The binder covers a patch on a TusA family sulfurtransferase from Colwelliaceae: a loop with a cysteine and a proline, the partly hydrophobic face of the helix that follows, and a charged helical stretch nearby. Computed assessments of the interface, not experiments, lie behind every statement about binding here, and the structures are computed too.

The target sequence: MIYHYDGTKEKCPIPLVQTRLLLKQLTPGDTCMLMLKDAGSIKDIPKLLLKQGYSYSQTPKANGIIEICIQAKHFDKEKKIL

The starting design, a 68-residue minibinder: MKKEFEFDGKTFVLRKEGKIYYIEVRDKNGEILVQLIFNSMPLEGYKSEKEIREMAIRTYRLLKKLQQ

At the outset, the binder's Leu36 and Phe38, on a strand, lie against target Pro13. Binder loops reach target Lys11 and Asp44, while the binder's helix runs from target Glu10 past Ile14, Val17 and Leu21 to Lys24. Every mutation is made in the binder, and each round is compared with the current lead, initially this design.

## Round 1: position 63

What happens when L63F puts an aromatic ring on the binder's helix? Predicted binding is much weaker. Leu63 rests against target Val17, and with Phe the complex has no reliable modelled arrangement. The ring may be too bulky for that space.

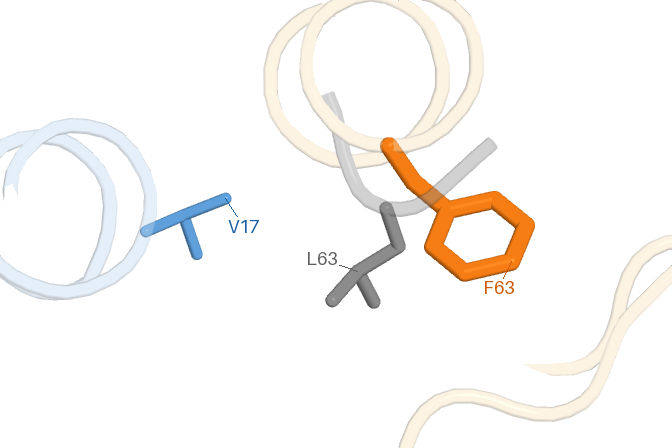
L63F beside target Val17, with the old side chain in gray, the new one in orange and target residues in blue. Here and below, any dashes link polar atoms that lie close in one sampled model; the text goes by what most predictions agree on, which may be fewer bonds.

## Round 2: positions 38 and 39

How do F38Y and N39T fare together? The variant is expected to be a much weaker binder. Phe38, on the strand, covers target Cys12 and Pro13, while Asn39, in the next loop, only grazes target Asp44 and Lys47. No dependable pose emerges after the change. Burying a tyrosine hydroxyl could be costly, but so could a branched threonine in the loop, and we cannot separate the two.

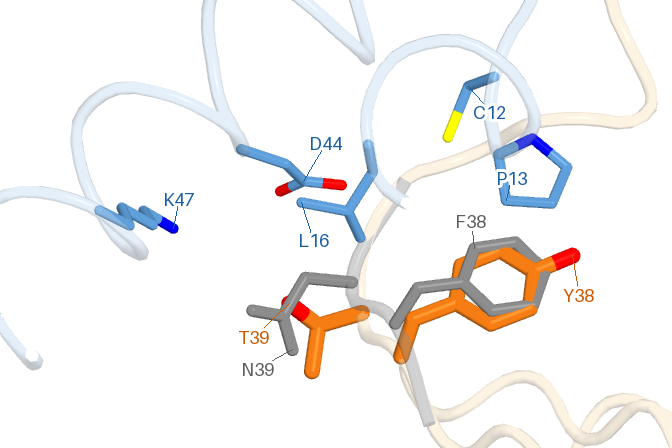
F38Y and N39T with target Cys12, Pro13, Leu16, Asp44 and Lys47.

## Round 3: position 39

And N39E, on its own? Predicted binding is much stronger. Where Asn hardly reached the target, Glu39 forms a salt bridge with target Lys47 and a backbone hydrogen bond to target Asp44. Its negative charge also sits near that of Asp44, but the new attractions appear to outweigh the repulsion. This variant becomes the current lead.

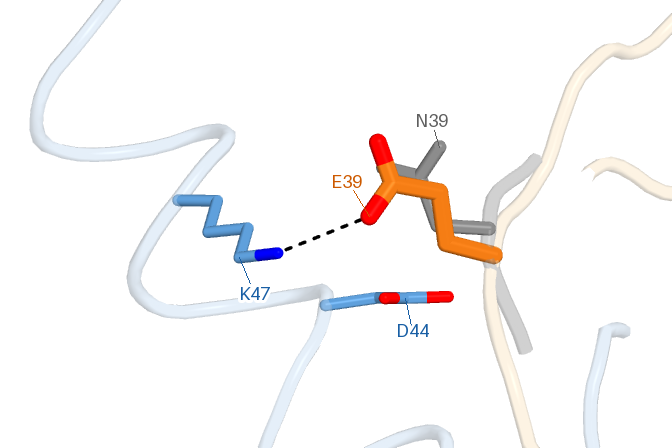
N39E with target Asp44 and Lys47.

## Round 4: positions 46 and 66

What comes of pairing Y46Q with L66I? We get much weaker predicted binding, and the lead stands. In its loop, binder Tyr46 lies against target Lys11 and hydrogen-bonds to the backbone of Lys11 and Cys12. Binder Leu66, late in the helix, touches target Arg20, Leu21 and Lys24. The variant cannot be placed with confidence. Gln gives up the ring and Ile branches closer to the backbone, so either could be responsible.

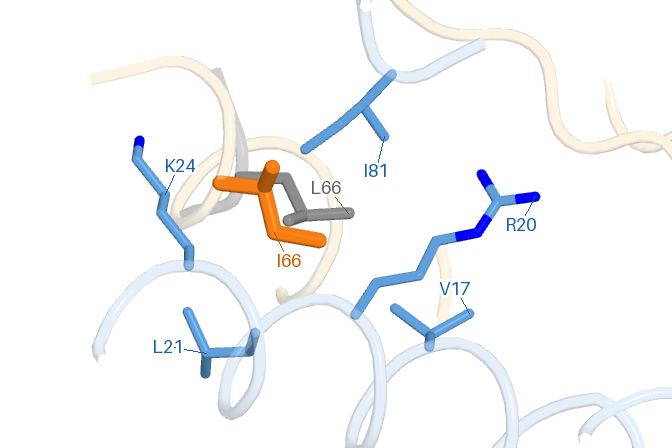
L66I with target Val17, Arg20, Leu21, Lys24 and Ile81.

## Round 5: positions 46 and 58

What about Y46W with R58N? This design is expected to be a far weaker binder, and it is set aside. Trp remains aromatic but is larger than Tyr and lacks its hydroxyl. On the binder's helix, Arg58 forms a salt bridge with target Glu10 and leans on target Ile14, roles for which the short, neutral Asn seems poorly suited. With both changed and no trustworthy pose, the blame stays unassigned.

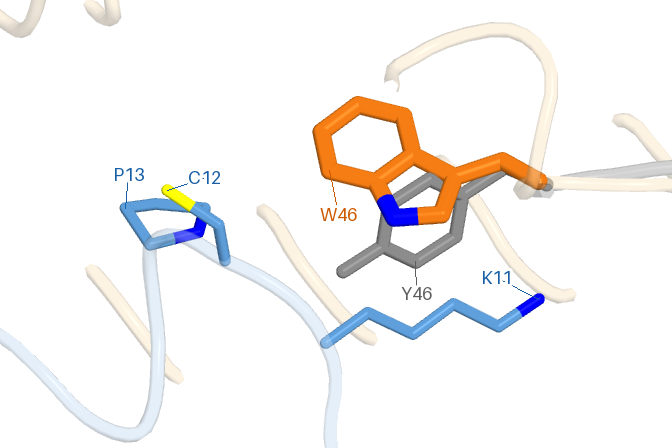
Y46W with target Lys11, Cys12 and Pro13.

## Round 6: position 62

How does the binder's helix take L62H? Predicted binding becomes much weaker. Leu62 nestles among target Ile14, Val17, Gln18 and Leu21, and the His variant finds no convincing pose. A flat, polar ring is plausibly a poor match for this largely hydrophobic site.

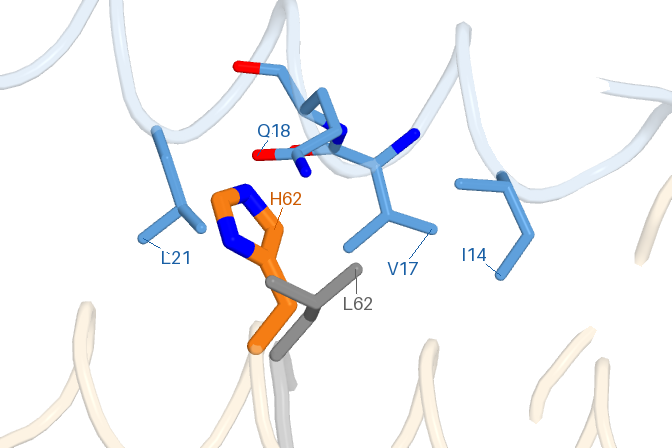
L62H, with the variant laid onto the earlier design's pose, beside target Ile14, Val17, Gln18 and Leu21.

## Round 7: position 31

Does removing a charge with E31N matter? Predicted binding is about the same. Neither Glu nor Asn at this binder loop position keeps up any contact with the target, which fits the lack of an effect. The lead retains Glu31.

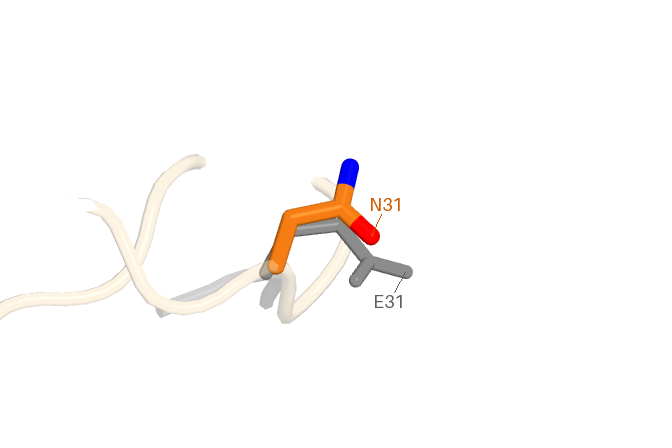
E31N, with no target residue close enough to be drawn.

## Round 8: position 65

What does K65R do on the binder's helix? It leaves predicted binding essentially unchanged. Both side chains are long and positive, and both lie against target Leu21. Elsewhere, binder Glu39 loses its backbone hydrogen bond to target Asp44, with no evident cost overall. Lys65 stays.

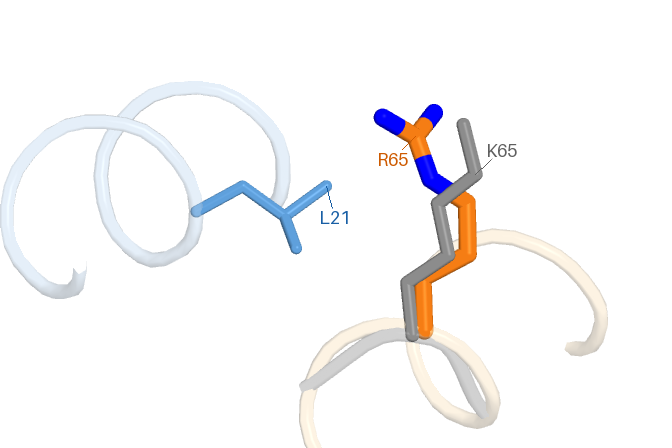
K65R beside target Leu21.

## Round 9: position 59

Suppose T59V trades a hydroxyl for a methyl group: what then? The variant is expected to be about as strong a binder, and it is not adopted. Thr and Val are similar in shape, and from this helix position each only brushes target Pro13, Ile14 and Val17. Binder Glu51 gains a salt bridge to target Lys11 while binder Phe38 loses touch with target Cys12, shifts that may offset each other.

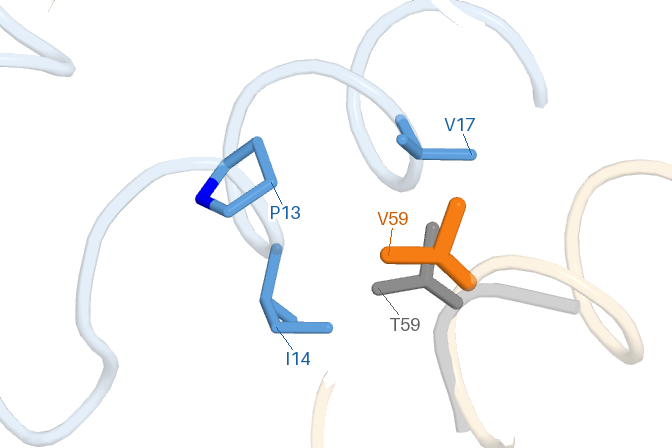
T59V with target Pro13, Ile14 and Val17.

## Round 10: position 55

Where does M55Y take us? Predicted binding is far weaker. In the lead, Met55 extends from the binder's helix onto target Pro13 and Ile14, whereas the Tyr variant has no well-defined placement. A flexible methionine can probably mold itself to this surface in a way that a rigid ring cannot.

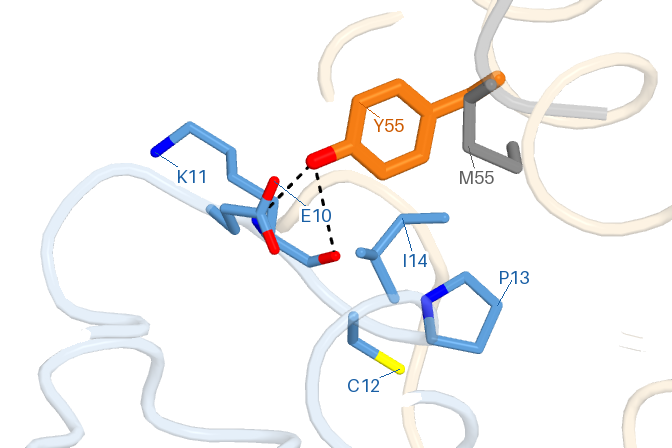
M55Y with target residues Glu10 through Ile14.

## Round 11: positions 40 and 42

What follows from two loop mutations, S40H and P42N? Predicted binding is stronger. Binder Ser40 touches target Cys12 and Gly40 and makes a backbone hydrogen bond to target Asp44. His40 keeps that bond, adds a further hydrogen bond to Asp44, and lies against target Gly40, Lys43 and Asp44, though no longer Cys12. Binder position 42 has no lasting contact as either Pro or Asn.

Elsewhere, binder Glu51 gains a salt bridge with target Lys11, and binder Tyr46 loses its hydrogen bond to that lysine's backbone. His40 is the more visible explanation, but removing a proline can alter a loop, so neither mutation earns the credit alone. Both enter the current lead.

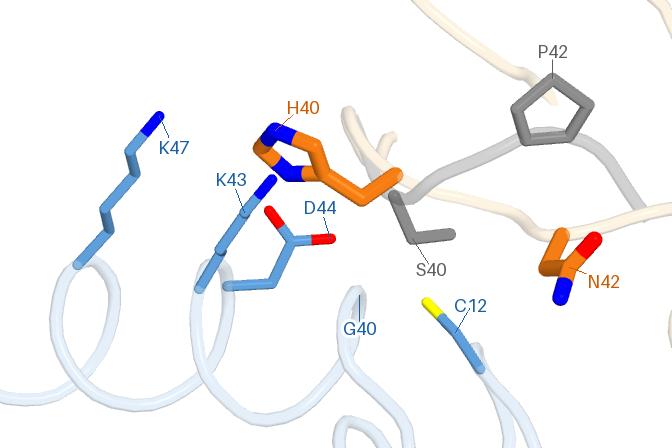
S40H and P42N with target Cys12, Gly40, Lys43, Asp44 and Lys47.

## Round 12: position 46

With target Lys11 nearby, what does Y46E achieve? The result is expected to be a much weaker binder. Tyr46 lies against Lys11 and hydrogen-bonds to the backbone of target Cys12. Glu46 holds no steady contact, and the binder adopts a different pose. An opposite charge seems no substitute for the tyrosine's fit.

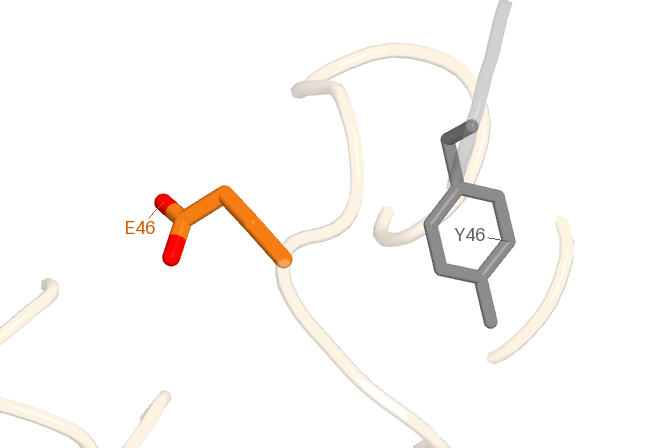
Y46E, with the old binder laid onto the new pose and no target residue close enough to be drawn.

## Round 13: position 62

How does L62E compare with the lead? Predicted binding is weaker. Glu62 hydrogen-bonds to target Gln18 and still touches target Leu21, but it gives up the leucine's contacts with target Ile14 and Val17. Binder Leu66 picks up contact with target Lys24. These gains apparently do not repay the lost hydrophobic packing.

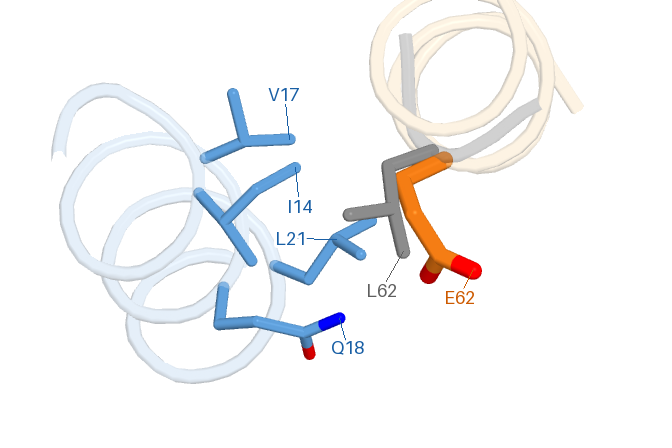
L62E with target Ile14, Val17, Gln18 and Leu21.

## Round 14: position 62

And if L62F puts a hydrophobic ring there? Predicted binding turns out much weaker. Phe62 touches the same target residues as Leu: Ile14, Val17, Gln18 and Leu21. Around it, binder Ile23 loses contact with target Pro13 and binder Leu63 with target Val17, although binder Tyr46 regains its bond to the Lys11 backbone. The ring may prop the surfaces apart. Taken together, His, Glu and Phe suggest that this site needs leucine's shape as well as its hydrophobicity.

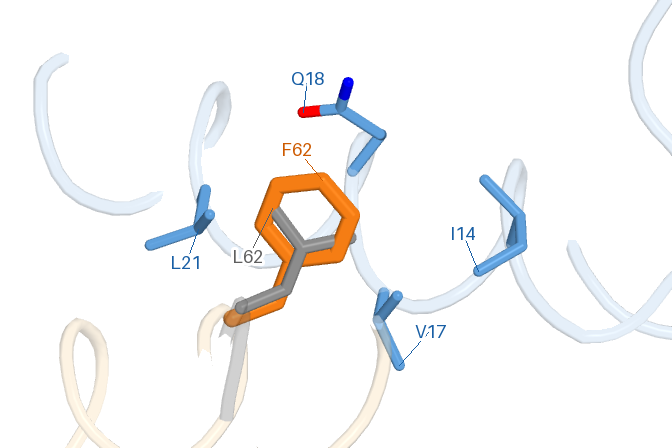
L62F with target Ile14, Val17, Gln18 and Leu21.

## Round 15: position 46

What happens when Y46A trims the side chain to a methyl group? The design is expected to be a far weaker binder. Ala46 keeps neither of the tyrosine's contacts with target Lys11 and Cys12. Binder Gly45 and Glu51 also lose their bonds to Lys11, and binder Glu39 its backbone bond to target Asp44, while binder Asn42 comes to touch Lys11. Tyr46 thus seems to organize its surroundings, consistent with the weaker predicted binding of every variant that replaces it.

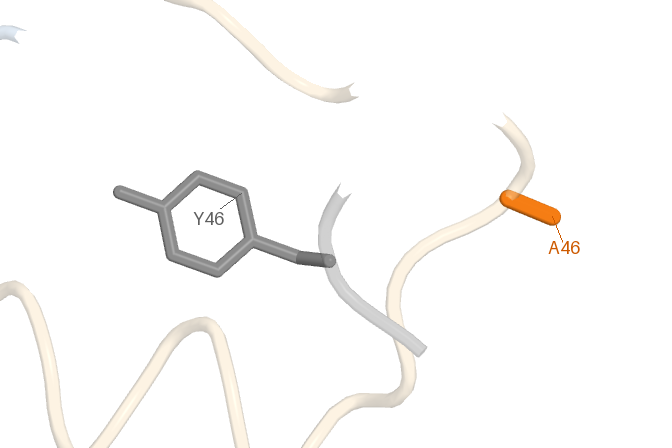
Y46A, with the old binder laid onto the new pose and no target residue close enough to be drawn.

## Round 16: position 68

What is the effect of Q68Y, at the binder's C-terminus? Weaker binding is predicted, so Gln stays. Gln68 only skims target Lys24, whereas Tyr68 makes a backbone hydrogen bond to it. That looks like a gain, and the contacts do not explain the result.

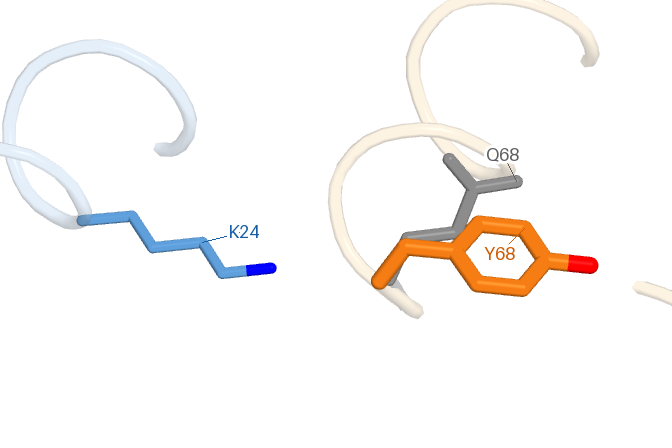
Q68Y beside target Lys24.

## Round 17: position 45

What does G45A do in the binder's loop? Predicted binding is stronger. Gly45 offers target Lys11 just a backbone hydrogen bond. Ala45 preserves it and also packs against the lysine, whose long carbon chain can accommodate a methyl neighbor. Alanine may stiffen the loop as well. The mutation joins the current lead.

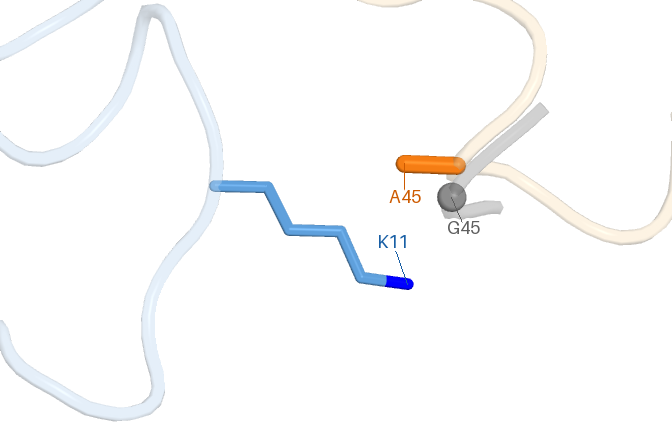
G45A beside target Lys11.

## Round 18: position 39

How about E39M, which keeps a long side chain but removes its charge? We find much weaker predicted binding. Met39 retains the backbone hydrogen bond to target Asp44 and avoids the repulsion from it, but the salt bridge to target Lys47 is gone. As with Asn, a neutral residue falls short of Glu, which points to that salt bridge as the main benefit here.

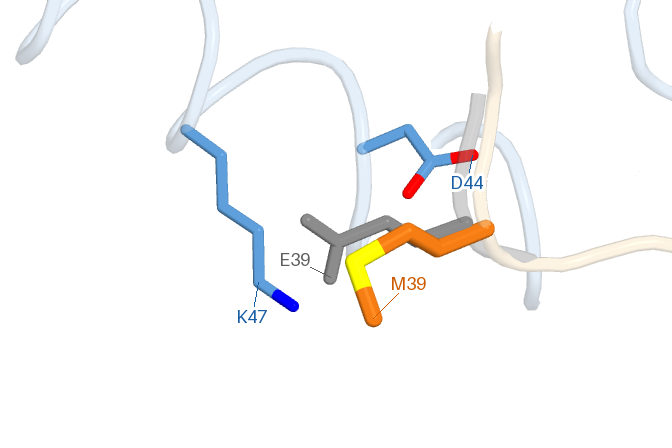
E39M with target Asp44 and Lys47.

## What the target wants

The best design overall comes from round 17 and carries N39E, S40H, P42N and G45A. Its modelled interface is confident, and it is expected to be a much stronger binder than the starting design.

Its sequence: MKKEFEFDGKTFVLRKEGKIYYIEVRDKNGEILVQLIFEHMNLEAYKSEKEIREMAIRTYRLLKKLQQ

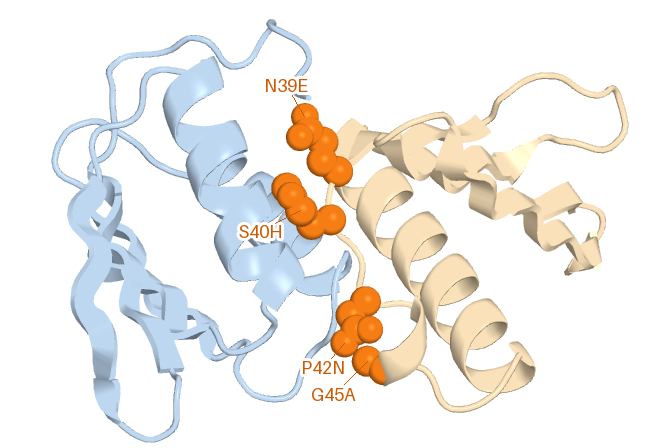
The whole final complex, with the target in pale blue, the binder in pale orange and the side chains that differ from the start as orange spheres.

Over target Pro13, Ile14, Val17 and Leu21, the predictions favor closely fitted hydrophobic side chains: the binder's Met55, Leu62 and Leu63. Binder Ile23, Leu36, Phe38 and Leu66 extend this packing, though none is tested alone.

Around that core, the predictions favor an acidic residue at binder position 39 to meet target Lys47, and His40 against target Asp44, supported only in combination with Asn42. At target Lys11 and Cys12 they favor a small Ala45 and the ring and hydroxyl of Tyr46. Binder Glu51 and Arg58 supply salt bridges to target Lys11 and Glu10, of unknown individual worth. The mutations tried at binder positions 31, 59 and 65 make little difference.

The predictions argue against rings at binder positions 55, 62 and 63, a charge at 62, a tyrosine at 68, and giving up either Tyr46 or the negative charge at 39.